Residue replacements in a nanobody designed against a cyclophilin TM1367-like protein

The target is a cyclophilin TM1367-like domain-containing protein, possibly a single domain of it.

Target sequence: MVETKILIDFEDIGIVECTLSDENNPRTYAAVLSRIPFESRANTWGAEIYFDTPITASIENSKKKVNIGDVAYWPPGKALCLFFGPTLASKGSEPVAASPVNVIGKVTKNIDVLSKVKDGTRLMVRFT

Starting nanobody, numbered sequentially along the chain: QVQLQESGGGLVQAGGSLRLSCAASRSLSNLLLMNWYRQPPGMQRELVATINGFDEGFYADSVKGRFTISRDRARNTVYLQMNSLKPEDTGVYYCNALVLNEERDRTERYWGQGTQVTVSS

Here is the predicted structure of the unmutated complex.
């Protein structure tokens, strides 16, 4: 298992730290790392933040039911997703994606920042 | 470019029904998500329903069981069927599309101009 720390800097709001790993979706993990750093804009969907990336990756070991704190890649939208609570697809407190995603890590610091992020918030993804 | 036009709003008594339409100016074969938002009087806009590219619908808790989102691919239109309407459903309803632009290799988001829904007691 290989791990890599990244930062996601939400302009005027805060910075979260994520730990990505190759444990579950190694091809997606590698693809994501190959395109950092980049800028994007946030979208919200319940207690999920997602944003466009320059990354291309296919469905791998994907799933819809994910965990609070999961970092995932959403192939149809070429997006990274940060889950921090229930979404519109959830039936309880656990996050559920709108369609299958490739989980590649966890938010490891400052997850509370995500609740302050709004649609259109500018962001930067970078290495530590 | 995609233009979205909402229609079907109006004045309705509590307990009544309305069907909102969101017509797109061209085919949305690359539609990732279509959303309905509403903005109640004096309040912030809130997400009401989402339909994904597989035609699965998802709903805010406040409307589950009363609202149904659906898609007519032939007419390039997404619908919001609103049943058992309540005064708190009053607001301006907006459709919003997230579309993959394969030529530019990026997603694009489009908004309609809104349609008023007023539910009287």
């Amino acid at each position: 298992m290989v791990e890599t720390k990244i930062l996601i800097d939400f302009e005027d709001i805060g910075i979260v730290e994520c730990t990505l790993s190759d444990e579950n979706n190694p091809r997606t993990y590698a693809a994501v790392l190959s395109r950092i750093p980049f800028e994007s804009r946030a979208n919200t969907w319940g207690a999920e933040i997602y944003f466009d990336t320059p990354i291309t990756a296919s469905i791998e070991n994907s799933k819809k039911k994910v965990n609070i704190g999961d970092v995932a890649y959403w192939p149809p939208g070429k997006a990274l997703c940060l889950f921090f609570g229930p979404t519109l697809a959830s039936k309880g407190s656990e996050p559920v994606a709108a369609s299958p995603v490739n989980v590649i890590g966890k938010v490891t610091k400052n997850i509370d920042v995500l609740s302050k992020v709004k649609d259109g918030t500018r962001l930067m993804v970078r290495f530590t | 470019q995609v233009q979205l036009q909402e229609s079907g709003g109006g004045l309705v008594q509590a307990g009544g029904s309305l069907r909102l339409s969101c017509a797109a100016s061209r085919s949305l074969s690359n539609l990732l998500l279509m959303n309905w938002y509403r903005q109640p009087p004096g309040m912030q806009r809130e997400l009401v329903a989402t339909i994904n590219g597989f035609d699965e619908g998802f709903y805010a808790d406040s409307v589950k069981g009363r609202f149904t989102i659906s898609r007519d691919r032939a007419r390039n239109t997404v619908y919001l069927q609103m049943n058992s309407l309540k005064p708190e459903d009053t607001g301006v309803y907006y459709c919003n599309a997230l579309v993959l632009n394969e030529e530019r290799d990026r997603t694009e988001r489009y908004w309609g101009q809104g349609t008023q829904v007023t539910v009287s007691s």

All complexes described here are models, and the binding outcomes drawn from them are predicted rather than measured.

According to the prediction, the F58V mutant binds the target far worse than the starting design, which remains the working design. The binder's Phe58, in CDR2, lies against target Trp45, Leu88, Ala89 and Ala98. With valine, no reliable binding arrangement emerges, probably because the short side chain cannot span this hydrophobic patch.

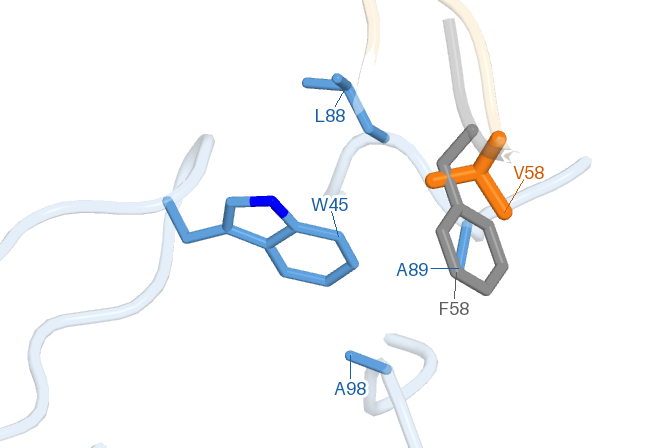
F58V with target Trp45, Leu88, Ala89 and Ala98, showing the old side chain in gray, the new one in orange and target residues in blue. Throughout, dashed lines are the polar contacts of just the one model drawn; the discussion ignores those that don't recur across predictions.

The F54N mutant proves superior to the working design in predicted binding and takes its place. In CDR2, Phe54 rests against target Ser99, whereas asparagine makes no lasting contact. A large nonpolar ring may gain little beside a small polar residue, although no new interaction accounts for the improvement.

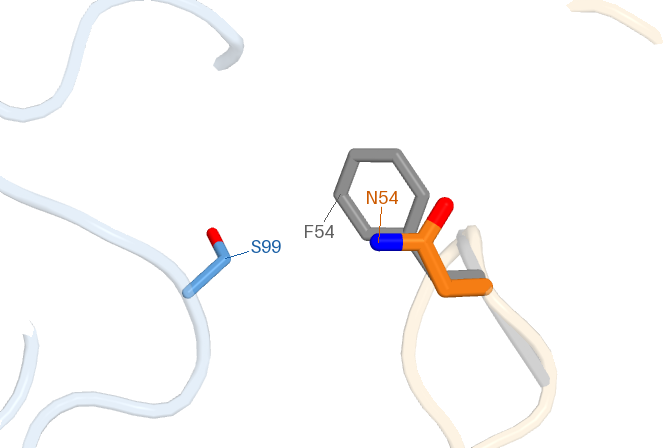
F54N beside target Ser99.

Per the model, binding moves upward after N30G and N35D, and both are carried forward. Neither CDR1 replacement changes its own contacts: position 30 stays clear of the target, and position 35 only grazes target Trp45. In CDR3, however, Arg106 gains a salt bridge to target Asp52. The benefit may be indirect and cannot be assigned to either replacement.

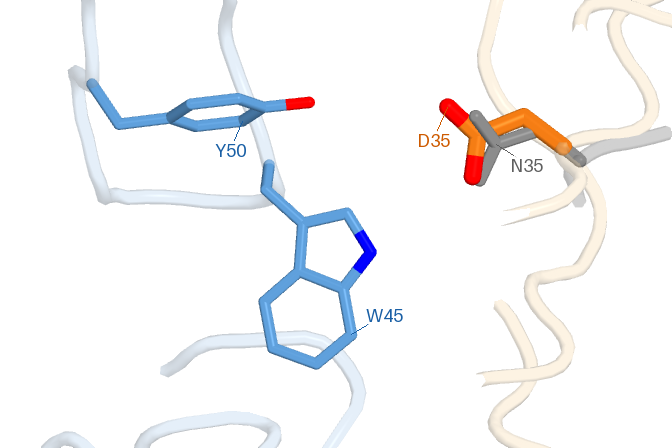
N35D near target Trp45 and Tyr50.

The pair L32F and L33E appears to compromise predicted binding severely and is dropped. These CDR1 positions still meet target Pro76 and Trp74, respectively, while the binder's Asp105 loses its packing against target Lys78. A charged glutamate against the tryptophan ring is a plausible liability, but the bulkier phenylalanine could also be responsible.

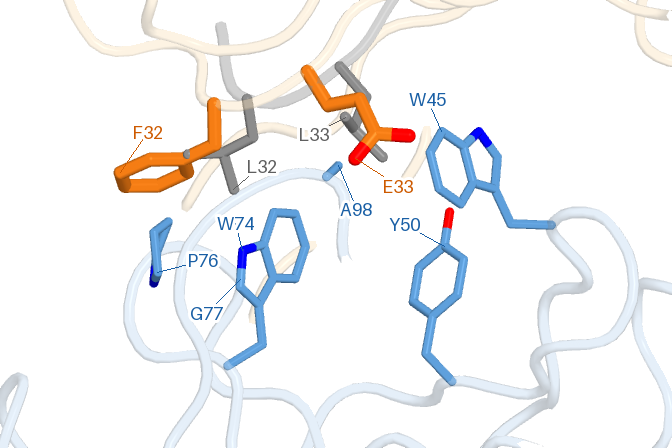
L32F and L33E with target residues including Trp74, Pro76 and Gly77.

The G53S mutant is predicted to bind better than the working design and succeeds it. Neither residue at this CDR2 position holds a contact with the target, so contacts do not explain the gain. Serine may restrict a loop that glycine leaves flexible.

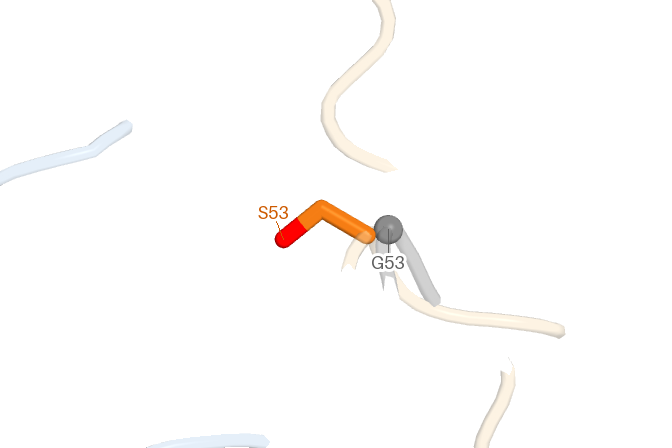
G53S, with no target residue close enough to be drawn.

Set against the working design, the N52L mutant has superior computed binding and is adopted. The binder's Asn52, in CDR2, hydrogen-bonds to the backbone of target Ala98, while leucine packs against that residue instead. In CDR3, Thr107 gains packing against target Asp52, and the binder's Leu33 and Leu98 lose theirs with target Trp74. Nonpolar contact with Ala98 seems to be worth more than the hydrogen bond, though the other shifts may contribute.

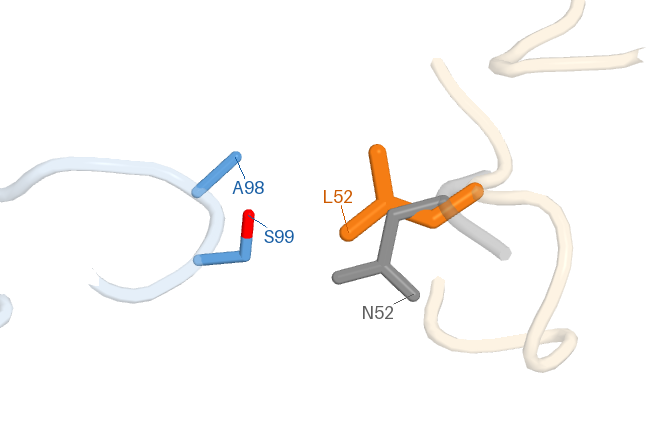
N52L beside target Ala98 and Ser99.

After D55G, modeled binding moves neither up nor down, and the working design keeps Asp55. This CDR2 position has no persistent target contact with either residue, consistent with a side chain that contributes little.

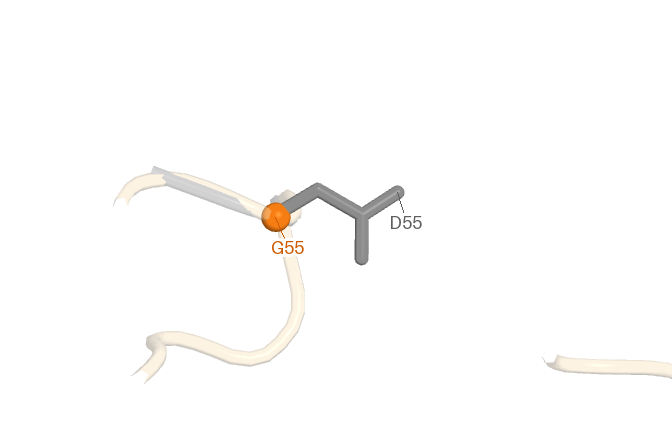
D55G, with no target residue near enough to appear.

D105E appears neutral in the prediction and is not retained. In CDR3, Asp105 both packs against target Lys78 and forms a salt bridge with it. The longer glutamate keeps only the packing, which suggests that this charge pair is dispensable.

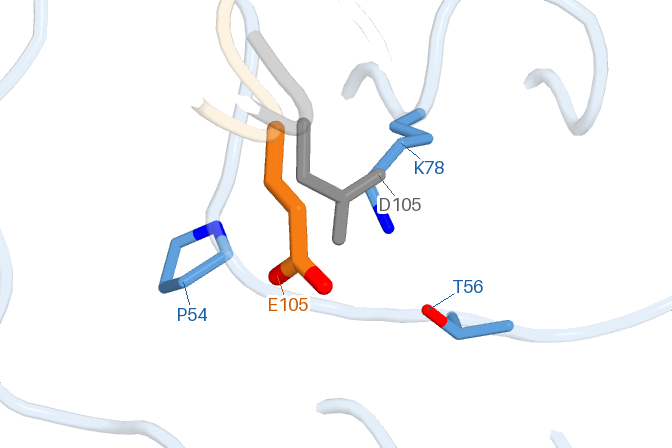
D105E with target Pro54, Thr56 and Lys78.

According to the prediction, the R109T mutant binds worse than the working design, which stays unchanged. Arg109 in CDR3 hydrogen-bonds to target Asn43 and Tyr50, but threonine only brushes Asn43. The binder's Thr107 also loses a hydrogen bond to target Asp52. Threonine is probably too short to serve the polar groups that arginine reaches.

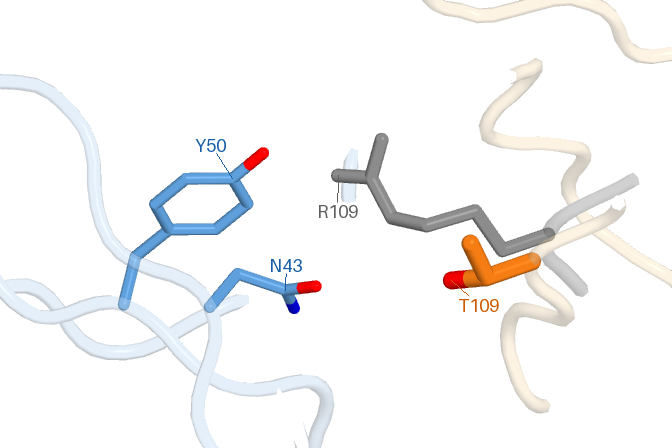
R109T with target Asn43 and Tyr50.

The mutant combining F58H and T107S is inferior in predicted binding and is set aside. His58 keeps contact with target Trp45, Leu88 and Ala89 but not Ala98. Thr107 packs against target Asp52 and bonds to it through both backbone and side chain, whereas serine only skims target Asp52 and Gly77. Elsewhere, the binder's Tyr37 and Leu98 gain packing with target Asp119 and Trp74, respectively, and Arg106 gains a hydrogen bond to the Asp52 backbone. These additions apparently fail to offset a more polar ring on the hydrophobic patch, the loosened hold of position 107, or both.

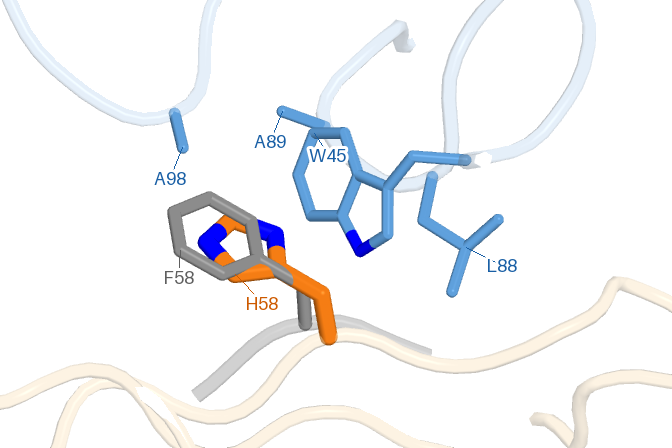
F58H with target Trp45, Leu88, Ala89 and Ala98.

With L52F, F58L and Y59I together, modeled binding moves sharply downward, and none is kept. Within CDR2, Phe52 adds target Trp45 to its Ala98 contact, Leu58 loses Ala98, and position 59 remains marginal to target Leu88. The binder's Tyr37 gains a hydrogen bond to the backbone of target Thr44, and Arg106 now lies against target Thr53 and Pro54. Given the F58V result, losing the ring at position 58 is the likeliest cause, but this mutant does not isolate it.

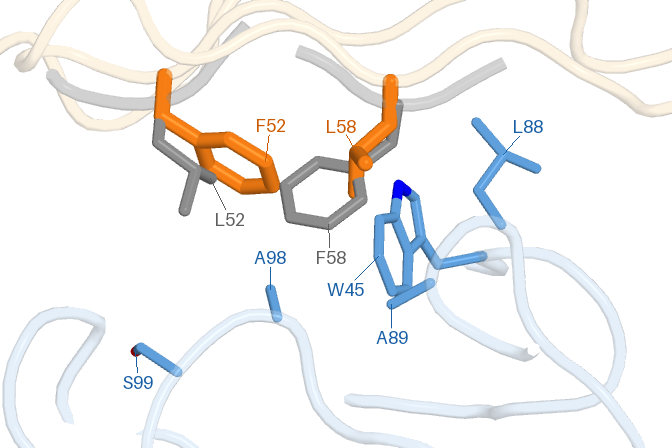
F58L and L52F with target Trp45, Leu88, Ala89, Ala98 and Ser99.

S29D appears to leave predicted binding unchanged, so Ser29 stays. Neither side chain at this CDR1 position engages the target steadily, and the added charge presumably has no partner.

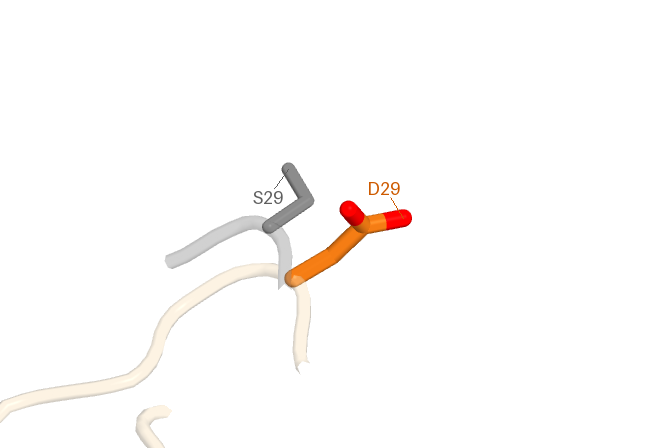
S29D, with no target residue within drawing range.

The mutant carrying D35N, G57A and R109H is predicted to bind better and becomes the working design. Position 35 returns to its original asparagine, and neither it nor position 57 in CDR2 has a stable target contact before or after. His109 keeps the hydrogen bond to target Asn43 and gives up the one to Tyr50. Since threonine holds neither, Asn43 may be the more important partner. The contacts do not explain the gain, which belongs to the replacements as a set.

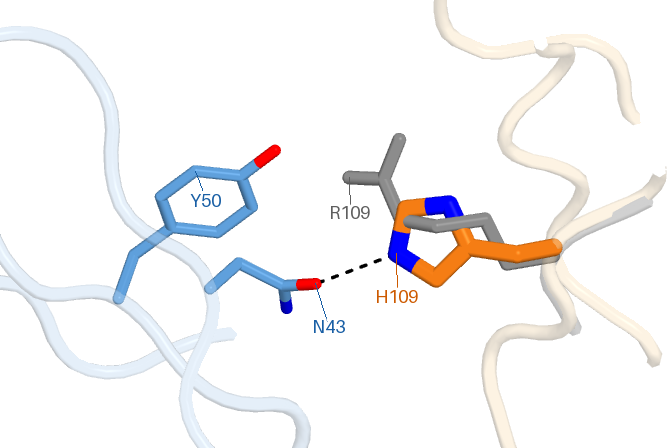
R109H with target Asn43 and Tyr50.

Tested alone, L52F is indistinguishable from the working design in computed binding, and leucine is retained. The ring extends the contact with target Ala98 to Trp45 and Trp74, and the binder's Asp105 gains packing with target Pro54. Meanwhile, the binder's Leu32 parts from target Pro76, and Glu56 loses its salt bridge to target Lys64. Gains and losses may cancel. The result also points away from L52F as the sole cause of the earlier large drop, although the background differs.

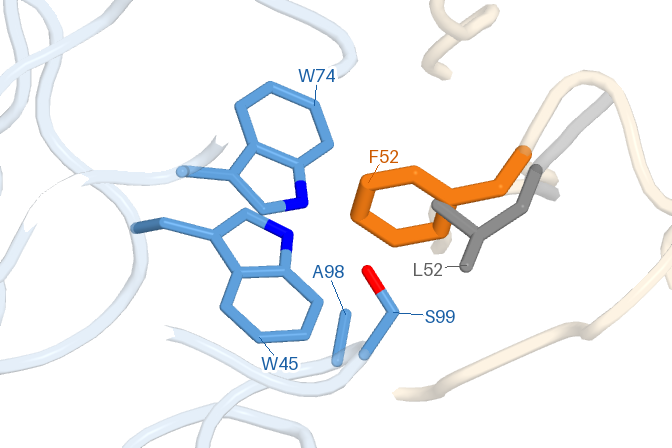
L52F with target Trp45, Trp74, Ala98 and Ser99.

Per the model, binding moves downward after D105L and R106N, and the pair is discarded. Leu105 trades the salt bridge with target Lys78 for packing. Arg106 forms a salt bridge with target Asp52 and a hydrogen bond to the backbone of target Glu39, while the shorter, neutral asparagine hardly reaches Asp52. The binder's Leu32 also loses contact with target Gly77. Because D105E gives up the Lys78 bridge without predicted cost, losing the arginine is the more likely cause, though this remains an inference.

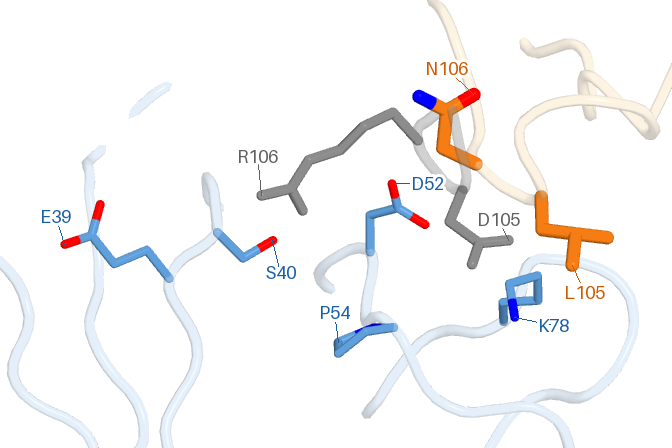
D105L and R106N with target Glu39, Ser40, Asp52, Pro54 and Lys78.

E56D appears neutral for predicted binding and is not adopted. Glu56 in CDR2 forms a salt bridge with target Lys64, while the shorter aspartate maintains no target contact. This bridge, too, seems to add little.

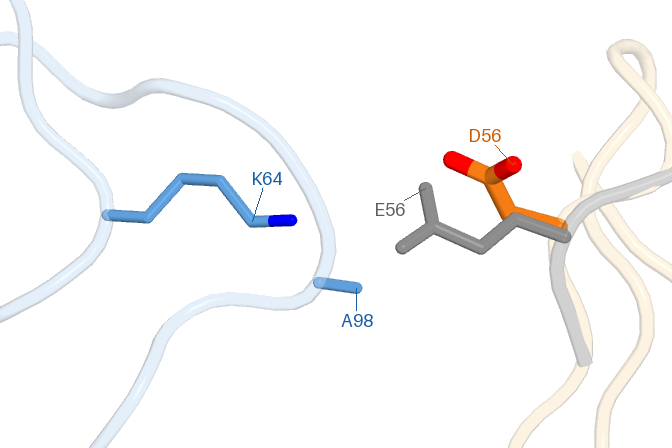
E56D with target Lys64 and Ala98.

The best design overall carries N30G, N52L, G53S, F54N, G57A and R109H. It is predicted to bind far better than the starting nanobody, and its interface is modeled with confidence.

Final sequence: QVQLQESGGGLVQAGGSLRLSCAASRSLSGLLLMNWYRQPPGMQRELVATILSNDEAFYADSVKGRFTISRDRARNTVYLQMNSLKPEDTGVYYCNALVLNEERDRTEHYWGQGTQVTVSS

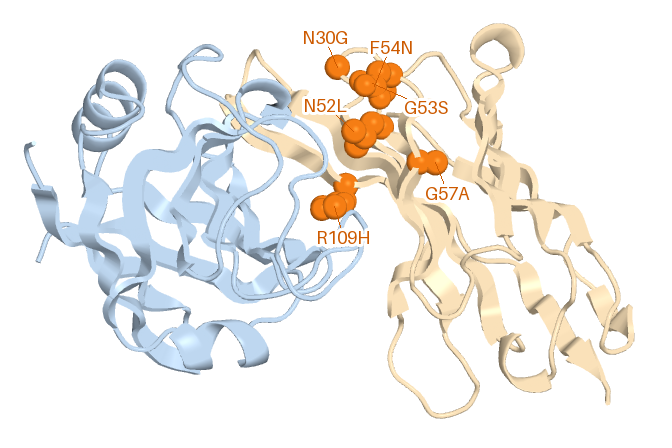
The whole final complex, with the target in pale blue, the binder in pale orange and side chains that differ from the start as orange spheres.

The predictions favor a binder that covers the target's Trp45, Leu88, Ala89 and Ala98 with hydrophobic side chains. Phenylalanine at binder position 58 has the clearest support, since every mutant lacking it fares worse in the models. Position 52 suits leucine or phenylalanine against target Ala98. The binder's Leu47 and Thr50 complete this region, with Thr50 hydrogen-bonding to target Trp45, though neither is varied here.

In CDR3, the predictions favor a long, positive Arg106 and a hydrogen-bonding Thr107 at target Asp52, although both are tested only in paired replacements. Position 109 appears to need a side chain that can bond to target Asn43, such as histidine or arginine. The binder's Leu32, Leu98 and Leu100 supply nonpolar contact with the target's Trp74 and Pro76, Tyr50 and Lys78, respectively.

The models argue against smaller or more polar residues at position 58, short side chains at 106 and 109, and phenylalanine at 32 combined with glutamate at 33. Salt bridges to target Lys64 and Lys78 appear optional. Positions with little or no target contact still merit attention, since asparagine at 54 and serine at 53 each improve predicted binding.